The target is an ArsR family transcriptional regulator from Mycobacteriales.

Target sequence: MTQERVDTCDLLCLDLPHAEQIRATLPPLRQVEPAAAAARALSDPTRLTIATALYSGGELCVCDMAWVVVQAQNLVSHHLRQLKIADLVSSRRHGRLVMYALTDRGHGLVRAVLGDELASATTGPENSNDIADVSRG

Starting binder sequence: SATEELIARLRLMLKLYDEDLPEIPEDIRQDMGDPTDEEVQDELDYRLEAKAAMERRLRELEANQ

Computed backbone of the complex, before any changes:
């Protein structure tokens, strides 16, 4: 049961000087839309897991990533393309392979989303990386 | 056991590999942008080498079961 008419509405509902200060500092919509799209790209748990693998592993090819995240290569490629469209991942050719890595934006966003959980998991999978060293020529 | 878990994972990944293999060359072309046929073949050869390494590891682990 809300109170009847209360003058505190003027104080609580709108503090015009404060509200106007905030409004004047907001980024333009053009800057906000790509940021929102980047956040949406990580809302899928599989894409977030892929991005987390890149956060931990740095630069990976599709084969290594498929092993790490336990997914089919075509599904991994599909999600990497979506992450590239969102500017969270970039690719480059390294010898005969395409390697994928987080962009600066991707790195920052993944760190922010995973927070304390990612910090707890940063001990790295050192034992599982031995196979990758052997399989690269 | 850890060995049984690794065997199960290798079998799963090899199965996925076999199912995906016909589509891998097209995925490579899309991922590389405008590659030459040689560039596509080089990446494919690497993926097949990785598959073979998994097959060898699986055989080794199964032989020790």
């Amino acid at each position: 049961m809300t109170q009847e008419r209360v003058d505190t509405c003027d104080l609580l509902c709108l503090d015009l000087p404060h509200a106007e200060q905030i409004r004047a500092t907001l980024p333009p919509l053009r800057q906000v839309e790509p940021a929102a799209a980047a956040a949406r790209a990580l809302s899928d748990p599989t894409r977030l897991t892929i991005a987390t693998a890149l956060y931990s592993g740095g630069e990976l090819c599709v084969c290594d990533m498929a092993w790490v995240v336990v997914q089919a290569q075509n599904l991994v490629s599909h999600h990497l393309r979506q992450l590239k469209i969102a500017d969270l991942v970039s690719s480059r050719r390294h010898g005969r392979l395409v390697m994928y890595a987080l962009t600066d934006r991707g790195h920052g966003l993944v760190r922010a989303v995973l927070g304390d959980e990612l910090a707890s998991a940063t001990t790295g999978p050192e034992n599982s990386n031995d196979i990758a060293d052997v399989s690269r020529g | 056991s850890a060995t049984e878990e690794l065997i199960a994972r290798l079998r799963l990944m090899l199965k996925l590999y076999d199912e995906d293999l016909p589509e891998i060359p097209e995925d490579i072309r899309q991922d590389m942008g405008d590659p030459t046929d040689e560039e596509v073949q080089d990446e494919l050869d690497y993926r097949l080498e990785a598959k073979a390494a998994m097959e060898r590891r699986l055989r080794e682990l199964e032989a020790n079961q």

Every structure and outcome here comes from computational prediction, not from a laboratory measurement.

## Mutant 1: I24V

Binder Ile24, in helix 1, only grazes target Gln73. What happens when it is shortened to valine?

Predicted affinity falls, and the starting design remains the parent sequence. The mutant cannot be placed reliably on the target, so contacts offer no explanation.

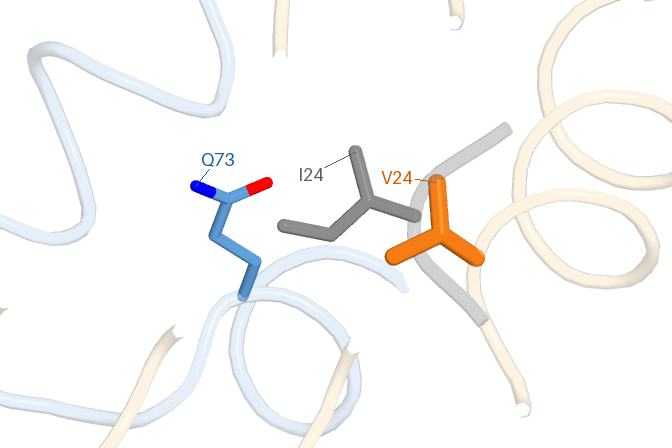
The I24V swap beside target Gln73, with the old side chain gray, the new one orange and target residues blue. In every panel, a dashed line is a polar contact in that particular model; the description keeps to bonds found in a majority of the models.

## Mutant 2: Y17F

Binder Tyr17, in helix 1, lies against target Gln73 and hydrogen-bonds to it. How does the ring fare without its hydroxyl?

The mutant outperforms the parent sequence in silico, so Y17F is kept. Phe17 still rests on Gln73, and binder Tyr46 gains contact with target Cys63. The ring's packing probably matters more than the hydrogen bond, which may not repay the cost of drawing a hydroxyl out of water.

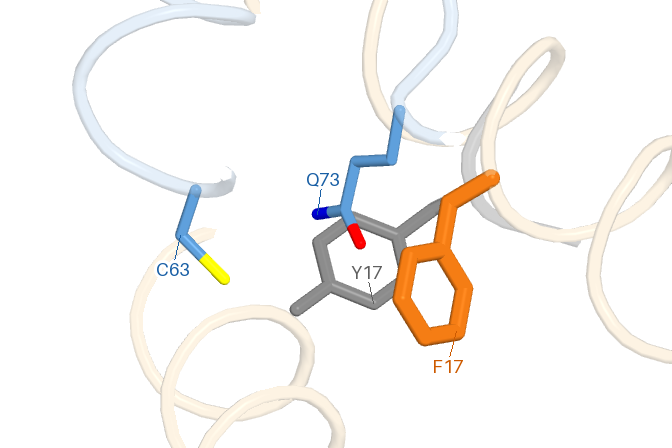
The Y17F swap with target Cys63 and Gln73.

## Mutant 3: E43P

In helix 2, binder Glu43 touches target Leu97 and hydrogen-bonds to the backbone of target Val98. What does proline do here?

Predicted affinity falls sharply, and the swap is dropped. No reliable bound arrangement emerges. Proline lacks the backbone NH that a helix uses for hydrogen bonding, so it may distort helix 2.

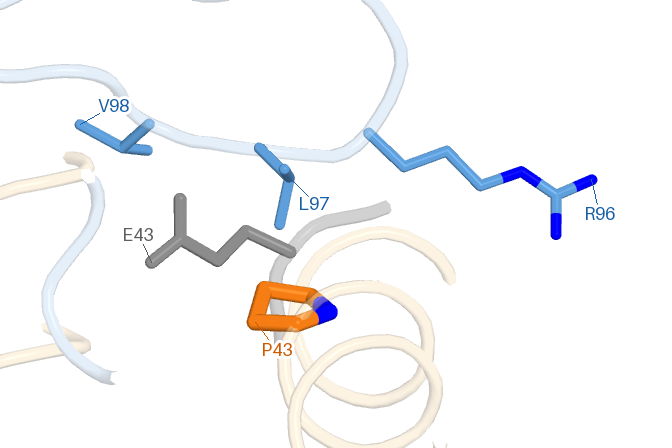
The E43P swap near target Arg96, Leu97 and Val98.

## Mutant 4: A50Y

Binder Ala50, in helix 2, scarcely reaches target Cys63. What follows when a much larger tyrosine takes its place?

Predicted affinity rises sharply, and A50Y joins the parent sequence. Tyr50 packs against Cys63 and hydrogen-bonds to target Asp64. The ring likely fills space that alanine leaves empty while bringing a hydroxyl within reach of a polar partner.

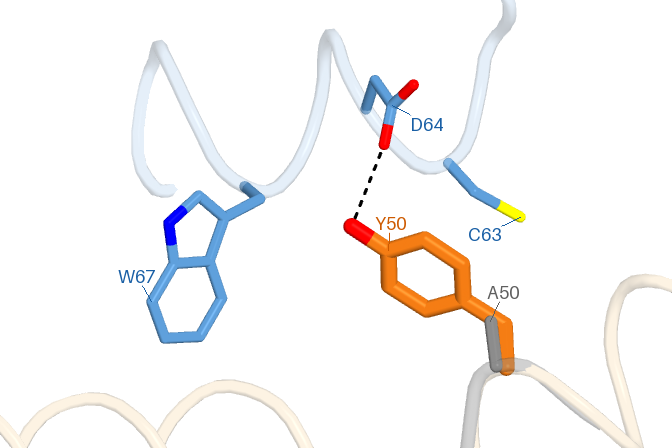
The A50Y swap with target Cys63, Asp64 and Trp67.

## Mutant 5: L10F

Binder Leu10, in helix 1, sits against target Trp67. How does an aromatic side chain compare?

It underperforms in silico, so leucine stays. Phe10 still meets Trp67, and binder Arg9 picks up contact with target Val70. These contacts do not explain the decline, though the rigid ring may fit less comfortably.

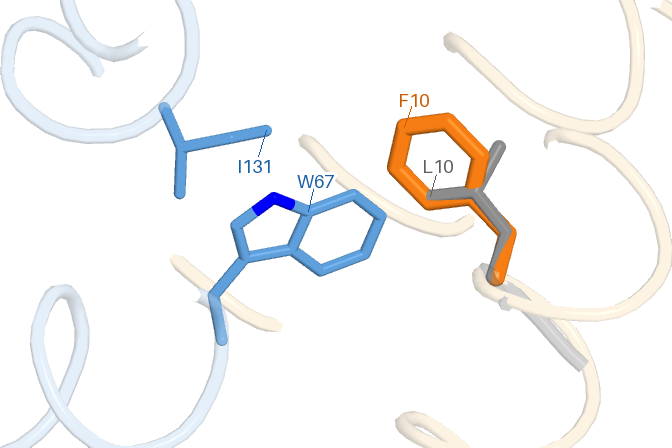
The L10F swap with target Trp67 and Ile131, the old binder overlaid on the new pose.

## Mutant 6: Y46W

Binder Tyr46, in helix 2, nestles among target Cys63, Arg96 and Leu97. What is the effect of tryptophan's larger ring system?

The mutant underperforms in silico by a wide margin and is set aside. Of those partners, Trp46 keeps only Leu97. Binder Asp42 also loses target Arg96 and binder Glu43 loses Leu97, although binder Arg9 gains target Val70. The extra bulk probably unsettles this stretch of the interface.

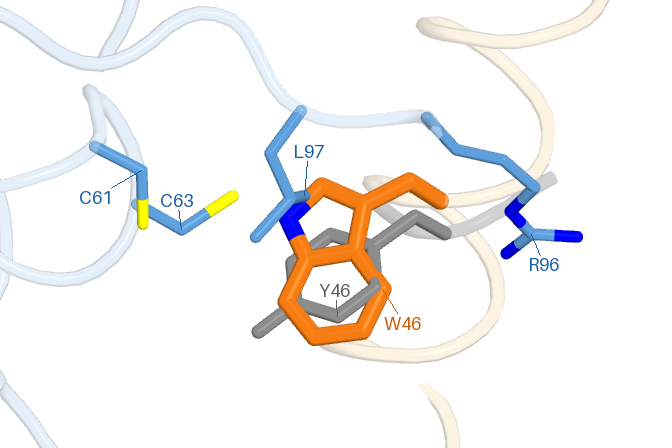
The Y46W swap among target Cys61, Cys63, Arg96 and Leu97.

## Mutant 7: E23R

Binder Glu23, in helix 1, hydrogen-bonds to target Asn74. What comes of reversing its charge?

Predicted affinity falls, and Glu23 is retained. Arg23 only brushes Asn74, and a salt bridge between binder Asp27 and target Arg81 disappears. Arginine's side chain cannot accept a hydrogen bond as glutamate's can, which may account for part of the loss.

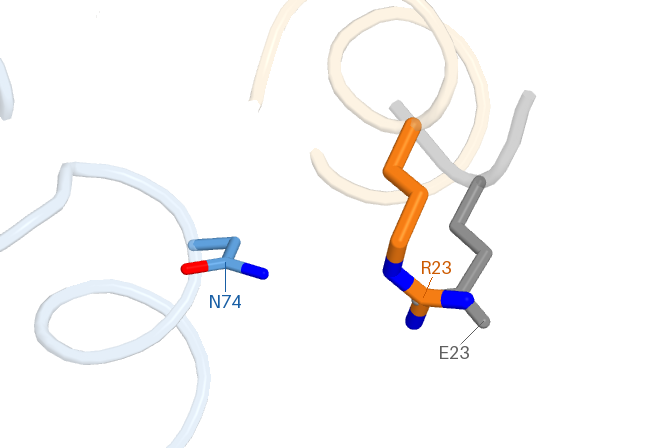
The E23R swap beside target Asn74.

## Mutant 8: E49S

Binder Glu49, in helix 2, forms a salt bridge with target Arg96. How does a small, neutral serine perform?

There is a large fall in predicted affinity, leaving the parent sequence unchanged. Ser49 makes no lasting contact with the target. Binder Leu16 and Glu43 part from target Gln71 and Leu97, respectively, while binder Tyr46 gains target Cys61. The charge pair likely helps hold helix 2 in position.

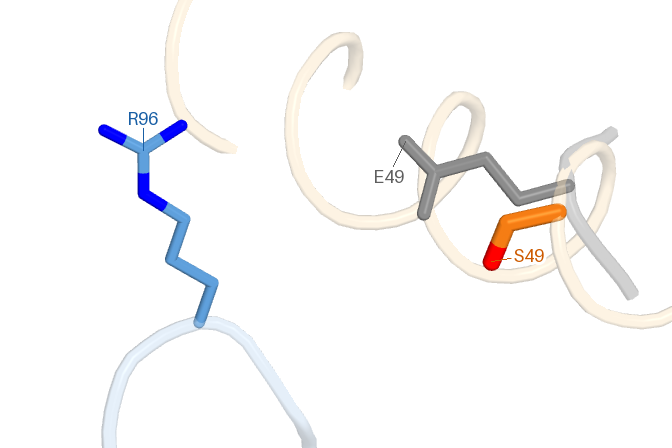
The E49S swap beside target Arg96.

## Mutant 9: L16H

In helix 1, binder Leu16 leans on the target loop residues Gln71 and Ala72. What does histidine change?

Predicted affinity falls steeply, and the swap is discarded. His16 touches the same residues, so a change of partners is not the cause. Its polar ring may suit the surface around Ala72 less well than nonpolar leucine does.

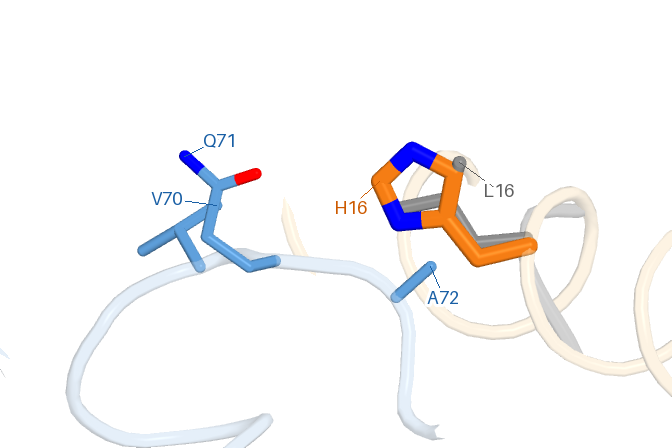
The L16H swap with target Val70, Gln71 and Ala72.

## Mutant 10: E39G

Binder Glu39, in helix 2, lies along target Arg93 and forms a salt bridge with it. What if the side chain is removed?

This mutant greatly underperforms in silico, so Glu39 stays. Gly39 hardly reaches Arg93. The missing charge pair is the likely cause, and glycine's flexibility may also loosen the helix.

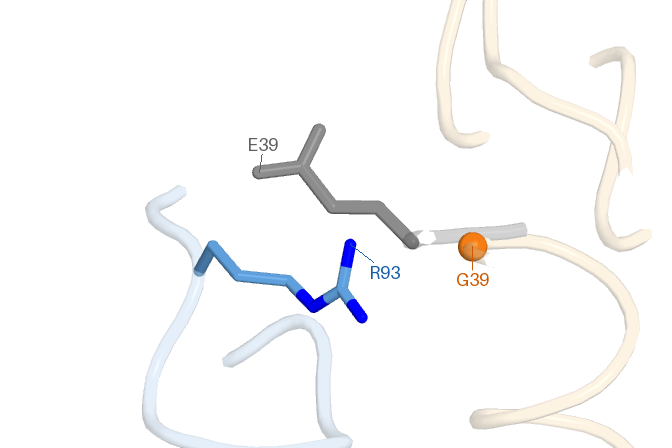
The E39G swap beside target Arg93.

## Mutant 11: D42A

Binder Asp42, in helix 2, rests against target Arg96. How does alanine compare with the acid?

Predicted affinity rises, and D42A is carried forward. Ala42 keeps the contact with Arg96. Since the aspartate shows no salt bridge, its charge may contribute little, while alanine is generally better at stabilizing a helix.

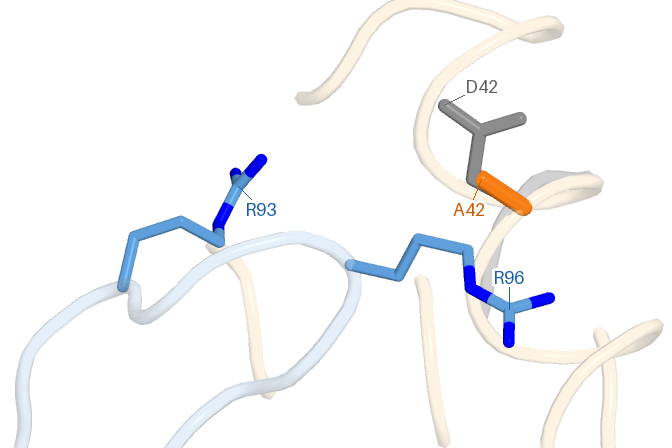
The D42A swap with target Arg93 and Arg96.

## Mutant 12: E43N

Binder Glu43 still contacts target Leu97 and hydrogen-bonds to the backbone of target Val98. What happens with a shorter, neutral asparagine?

The mutant underperforms in silico and is not adopted. Asn43 bonds instead to the backbone of target Arg96. Binder Asp31 loses its hydrogen bond to target Ser77, binder Met32 leaves Val98, and binder Asp27 shifts from target Asn74 to Ser77. Binder Leu12 and Pro25 newly touch target Val70 and Asn74, respectively, but in this sequence the rearrangement seems to cost more than it returns.

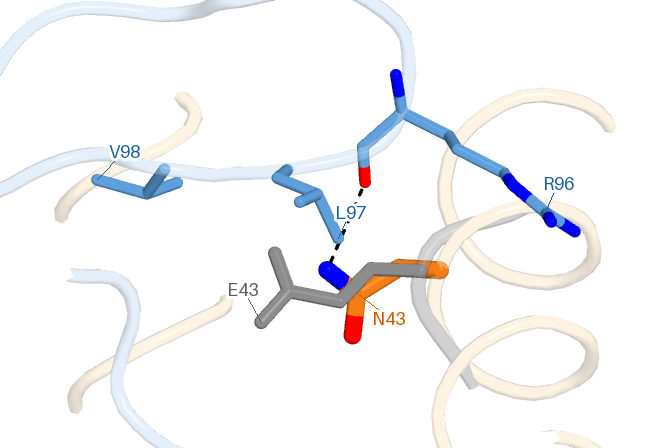
The E43N swap near target Arg96, Leu97 and Val98.

## Mutant 13: M54Y

Binder Met54, in helix 2, packs against target Trp67. How does tyrosine fare beside that ring?

Predicted affinity falls, so methionine remains. Tyr54 still touches Trp67, but binder Tyr46 loses target Cys63. Flexible methionine may fit here without disturbing nearby packing, as a stiff ring might.

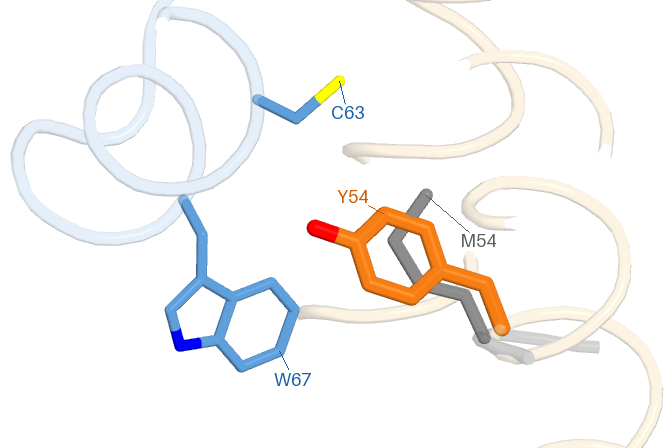
The M54Y swap with target Cys63 and Trp67.

## Mutant 14: Q30E and M32Y

In helix 1, binder Gln30 touches and hydrogen-bonds to target Arg81, while binder Met32 lies against target Arg93 and Val98. What do glutamate at 30 and tyrosine at 32 do together?

The pair underperforms in silico, and neither swap is kept. Glu30 touches Arg81 without the hydrogen bond, and no salt bridge takes its place. Tyr32 keeps methionine's partners and adds a hydrogen bond to the backbone of target Arg96. With neither swap tested alone, the decline cannot be assigned to one.

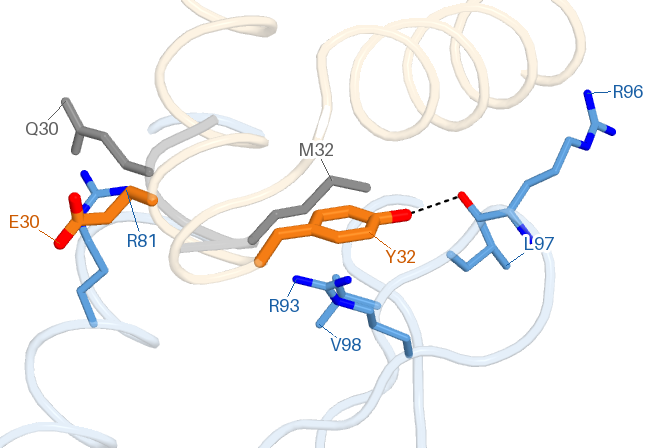
The Q30E and M32Y swaps with target Arg81, Arg93, Arg96, Leu97 and Val98.

## Mutant 15: D27V and E43N

Binder Asp27, in helix 1, touches target Asn74, and binder Glu43 engages target Leu97 and the Val98 backbone. What results from valine at 27 combined with asparagine at 43?

Predicted affinity rises, and both swaps enter the parent sequence. Val27 rests on Asn74, and Asn43 hydrogen-bonds to the backbone of target Arg96. The backbone of binder Asp20 gains a hydrogen bond to Asn74, while binder Arg47 loses contact with target Val62.

E43N alone underperforms against the same parent sequence, so D27V makes the difference when Asn43 is present, perhaps by letting helix 1 settle better around Asn74. Its effect without Asn43 is untested.

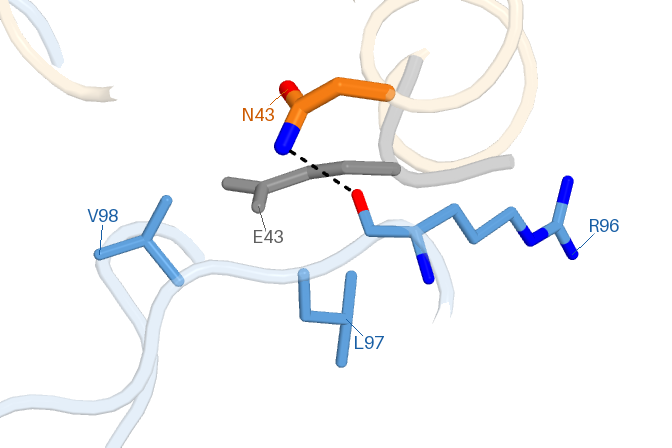
The E43N swap of this pair, with target Arg96, Leu97 and Val98.

## Mutant 16: E5W

Binder Glu5, early in helix 1, has no consistent contact with the target. What does a bulky tryptophan do there?

Predicted affinity is essentially unchanged, and the parent sequence stands. Trp5 finds no regular partner either, which suggests that this position lies outside the interface.

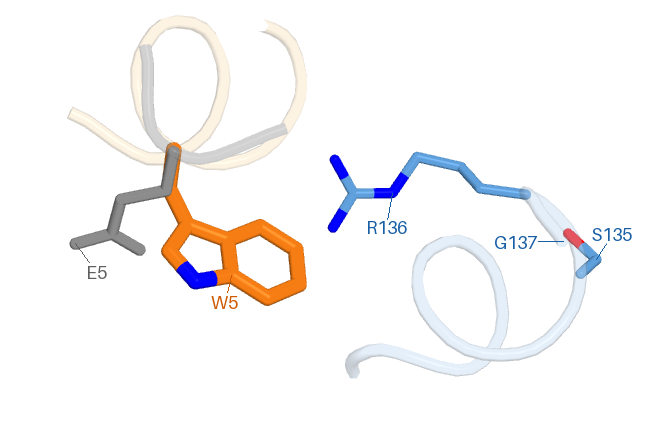
The E5W swap with target Ser135, Arg136 and Gly137.

## What the predictions favor

The best design carries Y17F, D27V, D42A, E43N and A50Y, and it far outperforms the starting design in silico, with a confidently predicted interface.

Its sequence: SATEELIARLRLMLKLFDEDLPEIPEVIRQDMGDPTDEEVQANLDYRLEYKAAMERRLRELEANQ

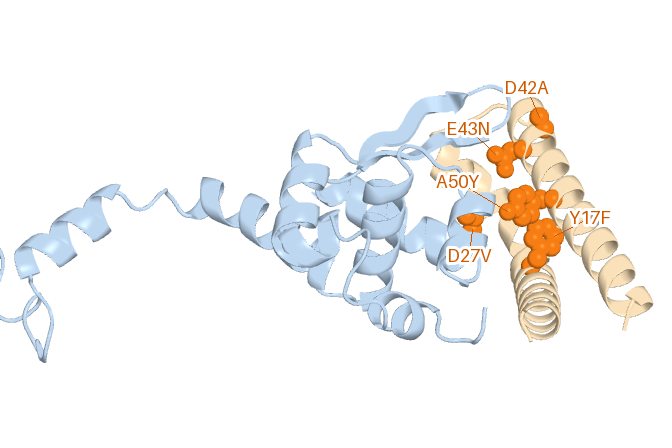
The whole final complex, with the target pale blue, the binder pale orange and side chains that differ from the start as orange spheres.

Around target Trp67 and the neighboring loop, the predictions favor nonpolar, nonaromatic side chains: leucine at binder positions 10 and 16 and methionine at 54. Against target Gln73 they prefer phenylalanine to tyrosine at 17. Target Cys63 is best served by binder Tyr46, which also spans target Arg96 and Leu97, and by binder Tyr50, which hydrogen-bonds to target Asp64.

Acids are favored where binder Glu39 and Glu49 pair with target Arg93 and Arg96, and where binder Glu23 hydrogen-bonds to target Asn74. Small nonpolar residues do better than aspartate at binder position 42 and, alongside Asn43, at 27. Asn43 itself is favored only in the company of Val27.

The predictions argue against the bulkier rings tried at binder positions 10, 46 and 54, histidine at 16, valine at 24, proline at 43, Q30E combined with M32Y, and giving up the glutamates at 23, 39 and 49.